The target was the group-specific protein from Bacillus cereus.

Target sequence: MNNRRLEFDYKTASCADLGHGLKRYYWMKEIQIVGNEYLDIQLAVQENQAVIGTGFSTHPLQNIYGVGTRPIYQFIMIISLYNAEAANVETKVLLNVWAMAIEWSER

Starting nanobody, numbered sequentially along the chain: QVQLQESGGGLVEAGGSLRLSCLGSGLYSSLEVVGWFRQAPGKEREFVASIDLGRGNTNYADSVKGRFTISRDNAKNTVYLQMSSLKPEDTAVYYCAGGRFRSTPVWGQGTQVTVSS

Co-folded model of the target and the binder:
């Protein structure tokens, strides 16, 4: 099975300015994850920022697992979720995701 | 099982205020988070605000920050959305949604908010 990918970017985020160049981006959305499948969540901040932390929560939490996170660029992170339900069973999930970002200056 | 019902929508002039309520019934203690969403005609449903029912942490869409306040009264099984400085762009059907630990999300049926210029 190929991973499905949902893309979120800063233009649709709730953004909190925490000062000192630090920002928190937050998204909440109902999504569907098919049983026995993976779902990639792509989070993009501004290109002049670097992601320094990320997290998620799902409702329900049961049978939905975070199986990895990985950067693509300094401003893009992937969170991979897995639904441990039986194949072809769709689970509606209220997804919360966030990314912490800091201003990124080239040397 | 938990059920959610919105109330408090209506017609209001631009610059006015309105308070929406999301009343929960049934197993309210199963809810961990409540979010408000809105949907204008021809547009996708969009996030407005959320509150964690335990710690009370809140989040707001940038378009409503500073104008809307989400709050909770756990004793009354109710989450509120206080809307002020309303704009015609805020016209939509407003929905509350509750996240649960072991079950899929629950949604209310929606309440219409119309802001006239």
């Amino acid at each position: 099975m190929n991973n499905r990918r949902l893309e979120f970017d800063y233009k649709t985020a709730s953004c909190a300015d925490l000062g000192h160049g630090l920002k928190r981006y937050y998204w909440m959305k109902e999504i569907q994850i098919v049983g026995n499948e993976y779902l990639d969540i792509q989070l993009a901040v501004q290109e002049n920022q670097a992601v320094i932390g990320t997290g998620f929560s799902t409702h329900p939490l049961q049978n939905i697992y975070g199986v990895g996170t990985r950067p693509i660029y300094q401003f893009i992170m992937i969170i991979s979720l897995y639904n441990a339900e039986a194949a072809n069973v769709e689970t509606k999930v209220l997804l919360n995701v966030w990314a912490m970002a800091i201003e990124w200056s080239e040397r | 099982q938990v059920q959610l019902q919105e109330s408090g929508g209506g017609l209001v002039e631009a610059g006015g205020s309105l308070r929406l309520s999301c009343l929960g019934s049934g197993l309210y203690s199963s809810l961990e988070v409540v979010g408000w969403f809105r949907q204008a005609p021809g547009k996708e449903r969009e996030f407005v605000a959320s509150i964690d029912l335990g710690r009370g942490n809140t989040n707001y869409a940038d378009s409503v920050k500073g104008r809307f306040t989400i709050s909770r009264d756990n004793a009354k099984n109710t989450v509120y959305l206080q809307m002020s400085s309303l704009k015609p762009e805020d016209t939509a059907v407003y929905y509350c949604a509750g996240g649960r630990f072991r079950s899929t999300p629950v949604w209310g049926q929606g309440t219409q908010v119309t802001v006239s210029s």

All the structures and outcomes here are computed predictions, and none was measured in an experiment.

## Variant 1

The first variant changed the nanobody with Gly54→Asn in CDR2 and Ser103→Leu in CDR3. Gly54 had no consistent contact with the target, and Ser103 only grazed the target's His59 and Pro60. Predicted binding was sharply reduced, and the starting nanobody remained the working design.

No reliable complex emerged, and such faint original contacts don't explain why. Perhaps CDR2 needed a backbone shape that glycine adopts easily.

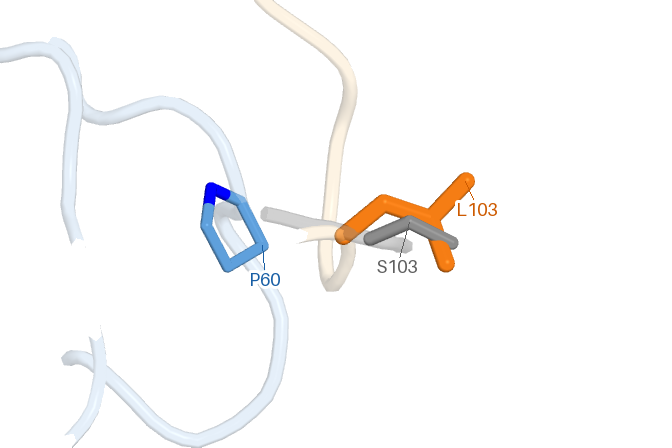
Ser103→Leu near target Pro60, overlaid on the earlier pose, with the old side chain gray, the new one orange and the target blue. The close-ups each come from a single predicted structure, whose polar contacts are dashed; the text follows the consensus of the predictions, so the two can differ.

## Variant 2

Next came Gly35→Met in CDR1 and Asn59→Phe in CDR2. Gly35 lay just within reach of target Met28, while Asn59 hydrogen-bonded to target Arg24 and rested against Tyr26. This pair greatly reduced predicted binding and was dropped.

The nanobody could not be placed with confidence. Both substitutions added bulk, so crowding near the target's strand is plausible.

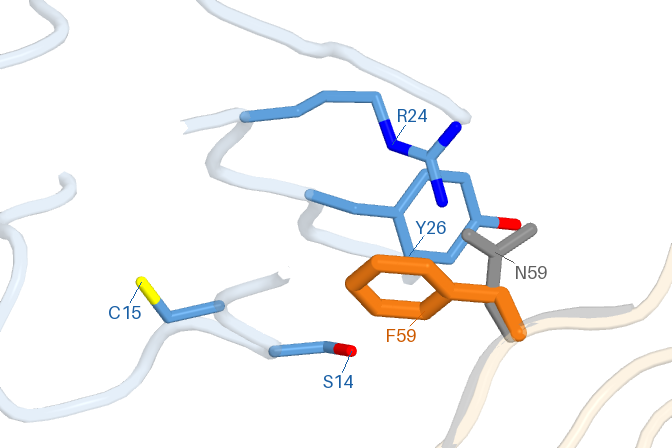
Asn59→Phe overlaid on the earlier pose, with target Ser14, Cys15, Arg24 and Tyr26.

## Variant 3

Here Ser50→Asn in CDR2 accompanied Pro105→Glu in CDR3. Ser50 had hydrogen-bonded to target Tyr26 and touched Met28, and Pro105 had sat against target Lys92, Val93 and Leu94. The result was a large reduction in predicted binding, so neither was kept.

The binding pose became uncertain. Glutamate may have suited that largely nonpolar contact poorly, though the asparagine could also have contributed.

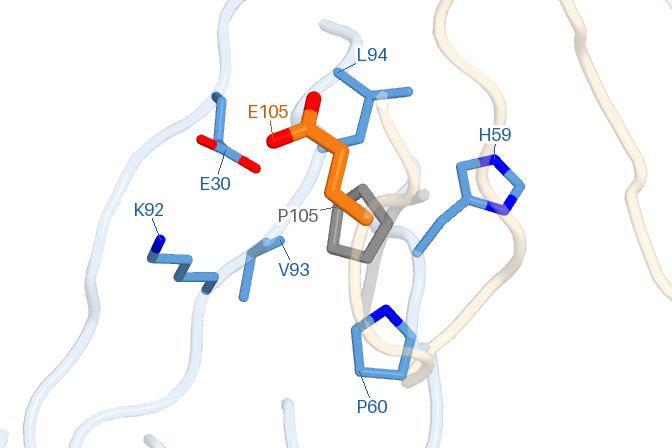
Pro105→Glu overlaid on the earlier pose, with target Glu30, His59, Pro60, Lys92, Val93 and Leu94.

## Variant 4

Two CDR3 neighbors changed together, Arg100→Glu and Phe101→Lys. Arg100 had brushed target His59 and Pro60. Phe101 had leaned on target Leu61, with a hydrogen bond joining their backbones. Predicted binding was greatly improved, and this became the working design.

Glu100 and Lys101 made the same contacts as their predecessors, so the contacts don't account for the gain. A backbone hydrogen bond needs no particular side chain, and lysine's long hydrocarbon stem can lie against leucine. Rearranged loop charges or the removal of an exposed aromatic ring may have helped, but neither substitution was tested alone.

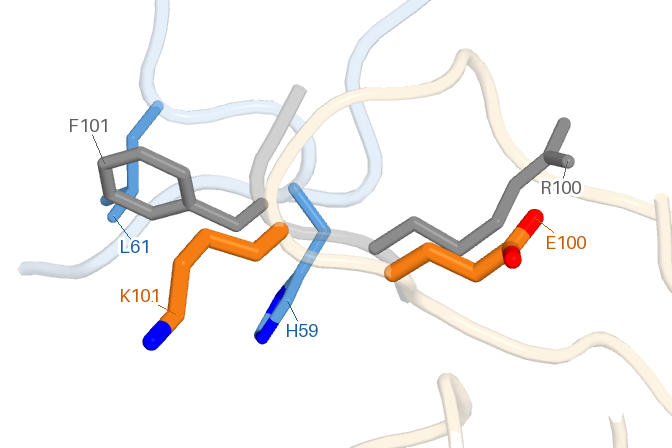
Arg100→Glu and Phe101→Lys beside target His59 and Leu61.

## Variant 5

On that new background, Glu32→Thr in CDR1 was paired with Glu100→Ile. Glu32 had both hydrogen-bonded to and pressed against target His59, whereas Glu100 only skimmed His59 and Pro60. With predicted binding strongly reduced, both glutamates stayed.

Thr32 preserved the hydrogen bond but lost the packing, and Ile100 remained peripheral. Threonine may have been too short to lie along the histidine, and losing two negative charges could also have mattered.

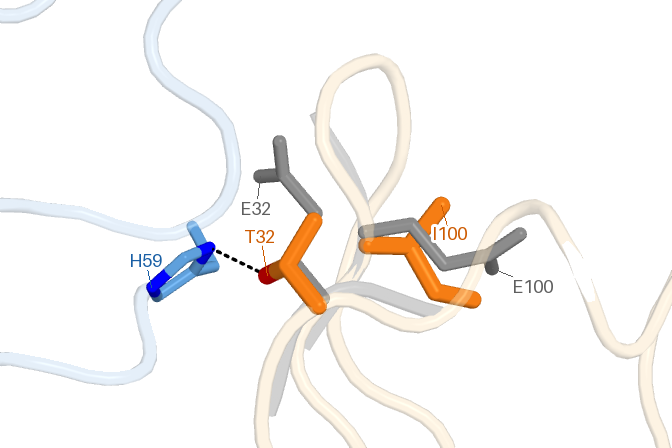
Glu32→Thr and Glu100→Ile around target His59.

## Variant 6

This variant combined Asn59→Gln with the reversal Glu100→Arg. In the working design, Asn59 rested on target Tyr26, no longer bonding to Arg24, and Glu100 lightly touched target His59 and Pro60. Predicted binding was much reduced, and the variant was set aside.

Both new residues kept those contacts. Elsewhere, the nanobody's Ser50 lost its hydrogen bond to target Tyr26, while its Phe37 gained contact with target Leu94, suggesting a small shift in seating. The loss fit a preference for glutamate at position 100 without proving it.

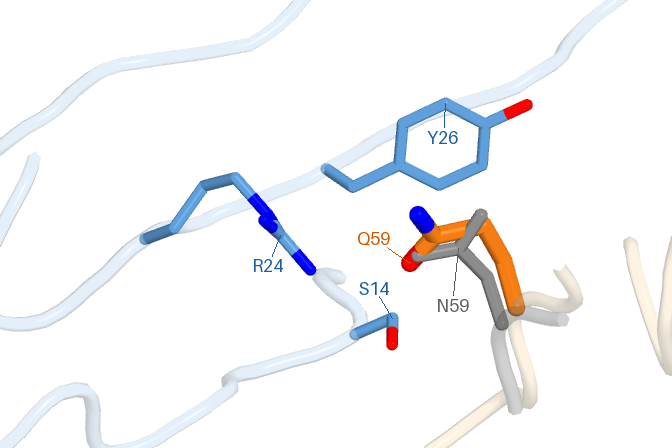
Asn59→Gln with target Ser14, Arg24 and Tyr26.

## Variant 7

The substitutions here were Glu32→Asn and, in CDR3, Gly99→Met. Glu32 had been bonded to and packed against target His59, and Gly99 had made glancing contact with target His59 and Leu94. Together they reduced predicted binding severely, leaving the working design as it was.

There was no dependable pose to inspect. Methionine may have needed room that glycine's position lacked, while the shorter, neutral asparagine may have served His59 less well.

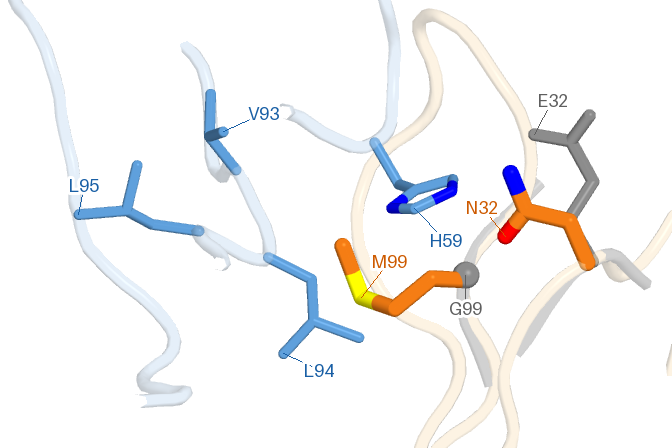
Gly99→Met and Glu32→Asn overlaid on the earlier pose, with target His59, Val93, Leu94 and Leu95.

## Variant 8

Ser50→Val was then tried with Ser103→Arg. Ser50 had offered a hydrogen bond to target Tyr26 and packing to Met28, while Ser103 scarcely reached target His59 and Pro60. Predicted binding was essentially unchanged, and the variant was not adopted.

Val50 gave up the hydrogen bond but lay against both Tyr26 and Met28, and Arg103 stayed marginal. The nanobody's Glu44 gained a salt bridge to target Lys29 and its Asp62 met target Ser14, but its Val33 lost contact with Met28. Gains and losses may have balanced, and the serine's hydrogen bond appeared dispensable.

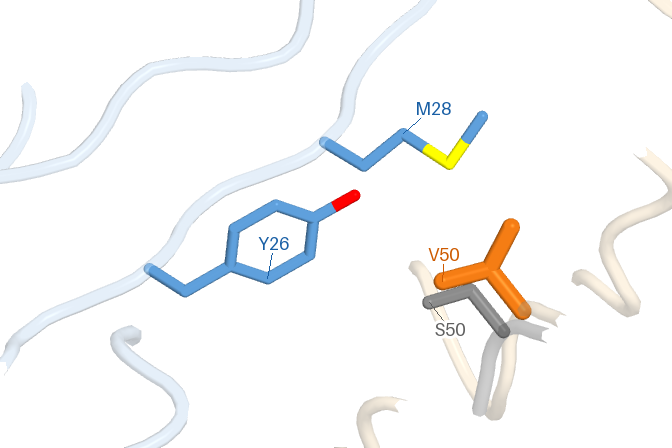
Ser50→Val next to target Tyr26 and Met28.

## Variant 9

Both Lys101→Ile and Ser103→Ala fell within CDR3. Lys101 had held target Leu61 through packing and a backbone hydrogen bond, and Ser103 had sat at the fringe of target His59 and Pro60. A steep reduction in predicted binding followed, so both were discarded.

No convincing arrangement of the complex was found. Isoleucine branches close to the backbone and might have disturbed the pairing with Leu61, or the loop might have missed serine's hydroxyl.

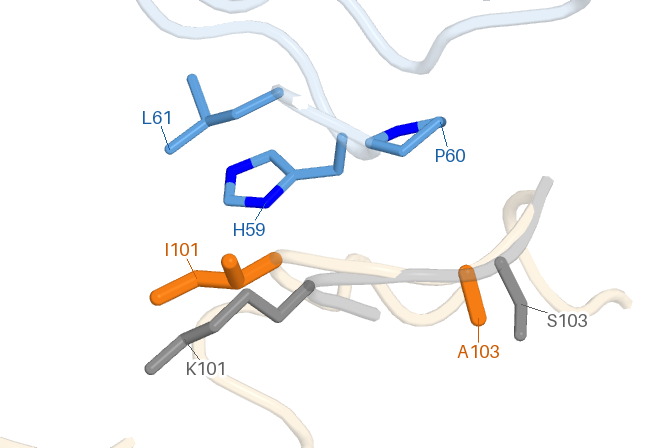
Lys101→Ile and Ser103→Ala with target His59, Pro60 and Leu61.

## Variant 10

In CDR1, Glu32→Ser came with Val33→Asn. Glu32 had supplied its hydrogen bond and packing to target His59, and Val33 had nestled against target Met28 and His59. Predicted binding was heavily reduced, and the original pair stayed.

The nanobody's placement was left in doubt. Shortening one side chain and making its nonpolar neighbor polar probably weakened the fit around the histidine.

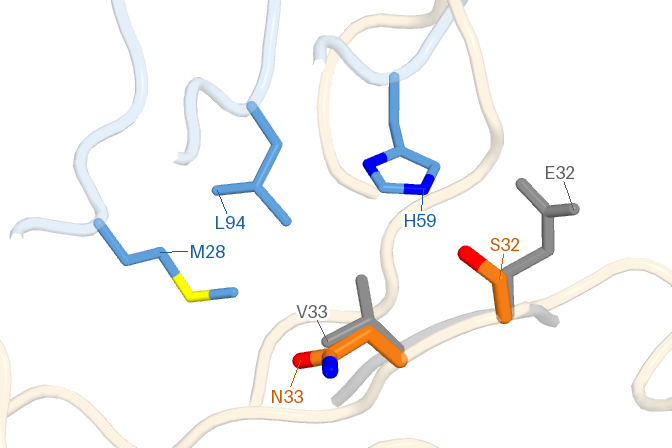
Val33→Asn and Glu32→Ser overlaid on the earlier pose, with target Met28, His59 and Leu94.

## Variant 11

The next pair was Asn59→Met and Pro105→Leu. Asn59 had touched target Tyr26, and Pro105 had covered the target strand from Lys92 to Leu94. This reduced predicted binding by a wide margin and was not carried forward.

The complex was too uncertain to read contacts from. Leucine is nonpolar, yet this variant lost ground as the one carrying Glu105 had, hinting that proline's compact, rigid ring mattered. Both times, however, a second substitution could have been responsible.

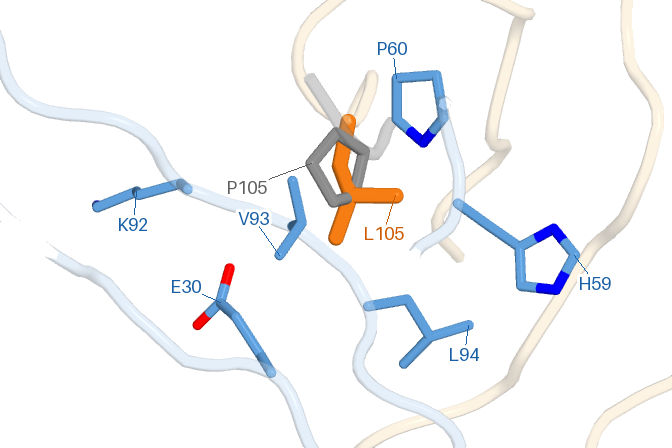
Pro105→Leu among target Glu30, His59, Pro60, Lys92, Val93 and Leu94.

## Variant 12

Glu32→Asn appeared again, now with Arg102→His in CDR3. Glu32 had been hydrogen-bonded to target His59 and lain alongside it, and Arg102 had rested on target Gln62. Predicted binding was greatly reduced, so the working design stood.

Asn32 still touched His59 but made no hydrogen bond, and His102 only grazed target Pro60 and Gln62. Each shorter side chain gave up an interaction, which suggested that reach mattered.

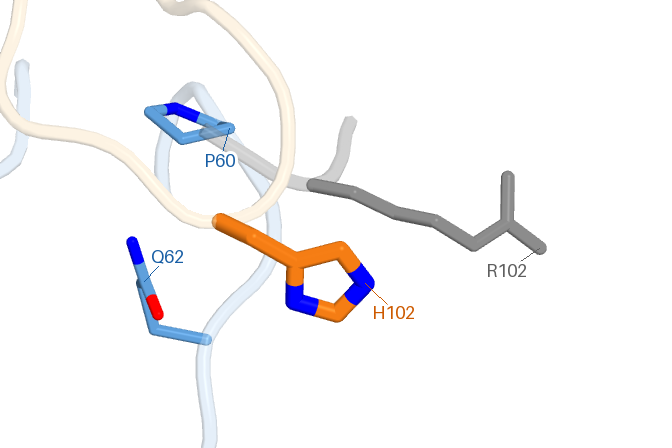
Arg102→His near target Pro60 and Gln62.

## Variant 13

This time Ser50→Met was joined by Thr104→Ser in CDR3. Ser50 had its hydrogen bond to target Tyr26 and its contact with Met28, while Thr104 by now only brushed target Pro60 and Lys92. Predicted binding improved, and both substitutions entered the working design.

Met50 packed against Tyr26 and Met28 without the hydrogen bond, and Ser104 kept the same faint contacts. A flexible, nonpolar side chain suits an aromatic ring and another methionine, making Met50 the likelier contributor, although its effect was not isolated.

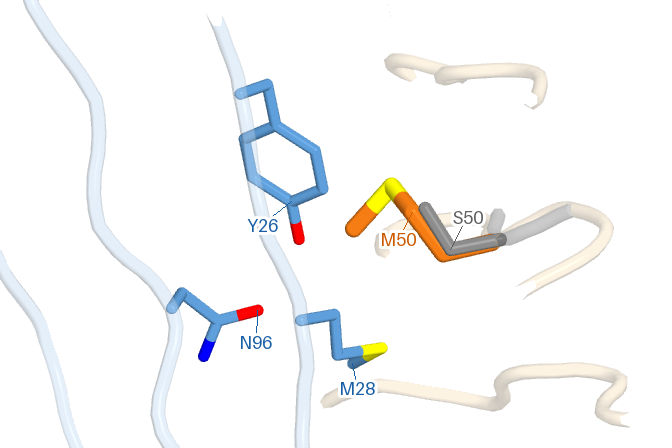
Ser50→Met with target Tyr26, Met28 and Asn96.

## Variant 14

Two leucines were introduced, Glu32→Leu and Gly99→Leu. Glu32 had engaged target His59 by hydrogen bonding and packing, and Gly99 had lain at the edge of target His59 and Leu94. The reduction in predicted binding was large, and neither leucine was retained.

No trustworthy pose resulted. Leucine's side chain cannot replace glutamate's hydrogen bond, and at position 99 it may have crowded the interface or restricted the loop.

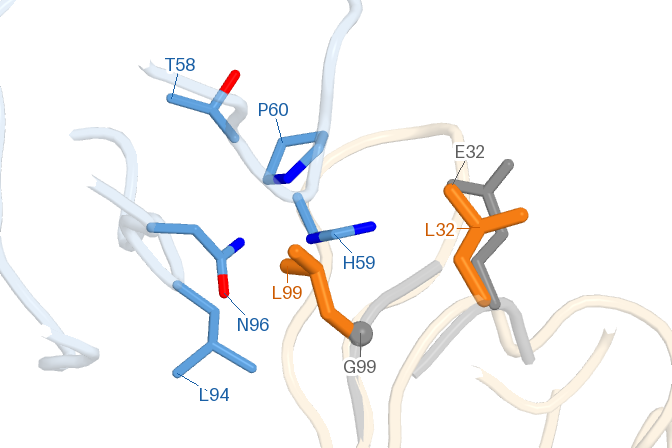
Gly99→Leu and Glu32→Leu overlaid on the earlier pose, with target Thr58, His59, Pro60, Leu94 and Asn96.

## Variant 15

Asn59→Phe returned alongside Ser104→Arg. Asn59 had leaned on target Tyr26, and Ser104 had hardly touched target Pro60 and Lys92. Predicted binding came out sharply reduced, and the working design was kept.

Phe59 contacted both Arg24 and Tyr26 of the target, while Arg104 stayed peripheral, so lost contacts offer no explanation. The ring may have fitted awkwardly, or arginine may have been repelled by Lys92.

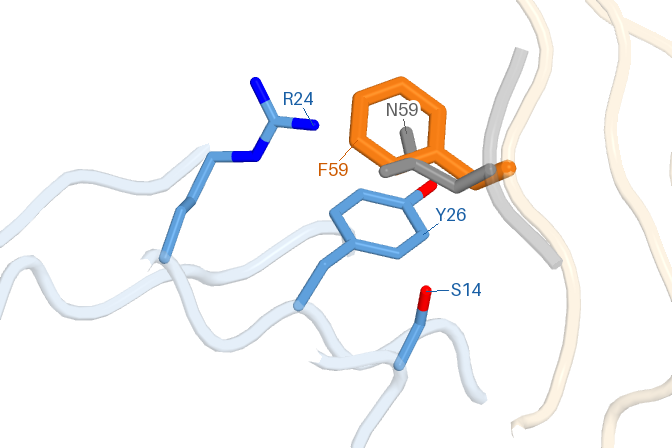
Asn59→Phe beside target Ser14, Arg24 and Tyr26.

## Variant 16

Within CDR3, Gly99→Arg was combined with Ser103→Pro. Both old residues had skimmed target His59, with Gly99 also near Leu94 and Ser103 near Pro60. These substitutions strongly reduced predicted binding and were dropped.

The nanobody had no well-defined position on the target. As with methionine and leucine, a large residue at position 99 may not have fitted, and proline could have bent the loop.

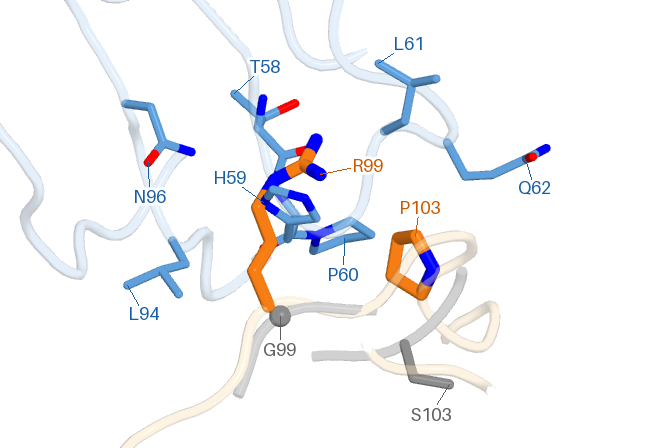
Gly99→Arg and Ser103→Pro overlaid on the earlier pose, with target Thr58 through Gln62, Leu94 and Asn96.

## What the predictions favored

The best design was variant 13, carrying Ser50→Met, Arg100→Glu, Phe101→Lys and Thr104→Ser. Its interface was confidently modelled, and predicted binding was greatly improved over the start.

Final sequence: QVQLQESGGGLVEAGGSLRLSCLGSGLYSSLEVVGWFRQAPGKEREFVAMIDLGRGNTNYADSVKGRFTISRDNAKNTVYLQMSSLKPEDTAVYYCAGGEKRSSPVWGQGTQVTVSS

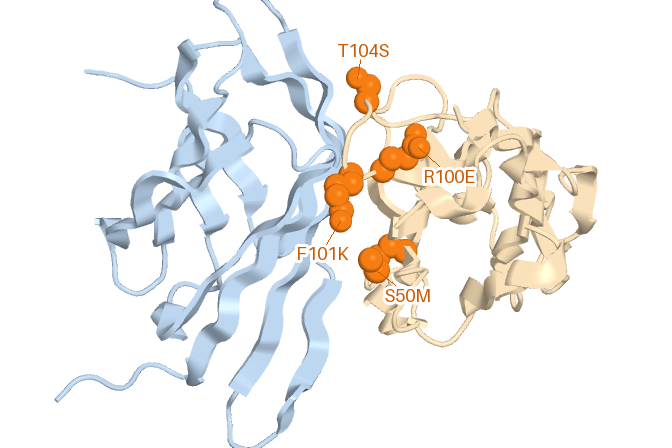
The whole final complex, with the target pale blue, the nanobody pale orange and the side chains that differ from the start as orange spheres.

The predictions favored nonpolar cover for the target's Tyr26 and Met28, supplied by the nanobody's Val33, Phe37, Phe47 and Met50, with a modest-sized Asn59 alongside. At target His59, they favored Glu32, which could both pack and hydrogen-bond. In CDR3, they favored Glu100 together with Lys101, whose backbone paired with target Leu61 and Gln62, and a compact Pro105 against target Lys92 to Leu94.

Framework residues, never varied, completed the interface. Tyr60 hydrogen-bonded to target Ser14, Asp62 and Lys65 to the backbone of target Cys15, and Trp107 to target Glu30.

Because substitutions always came in pairs, preferences at single positions remain inferences. With that caution, the predictions argued against replacing the nanobody's Glu32, Asn59 or Pro105, and against putting larger residues in place of its CDR glycines, especially Gly99.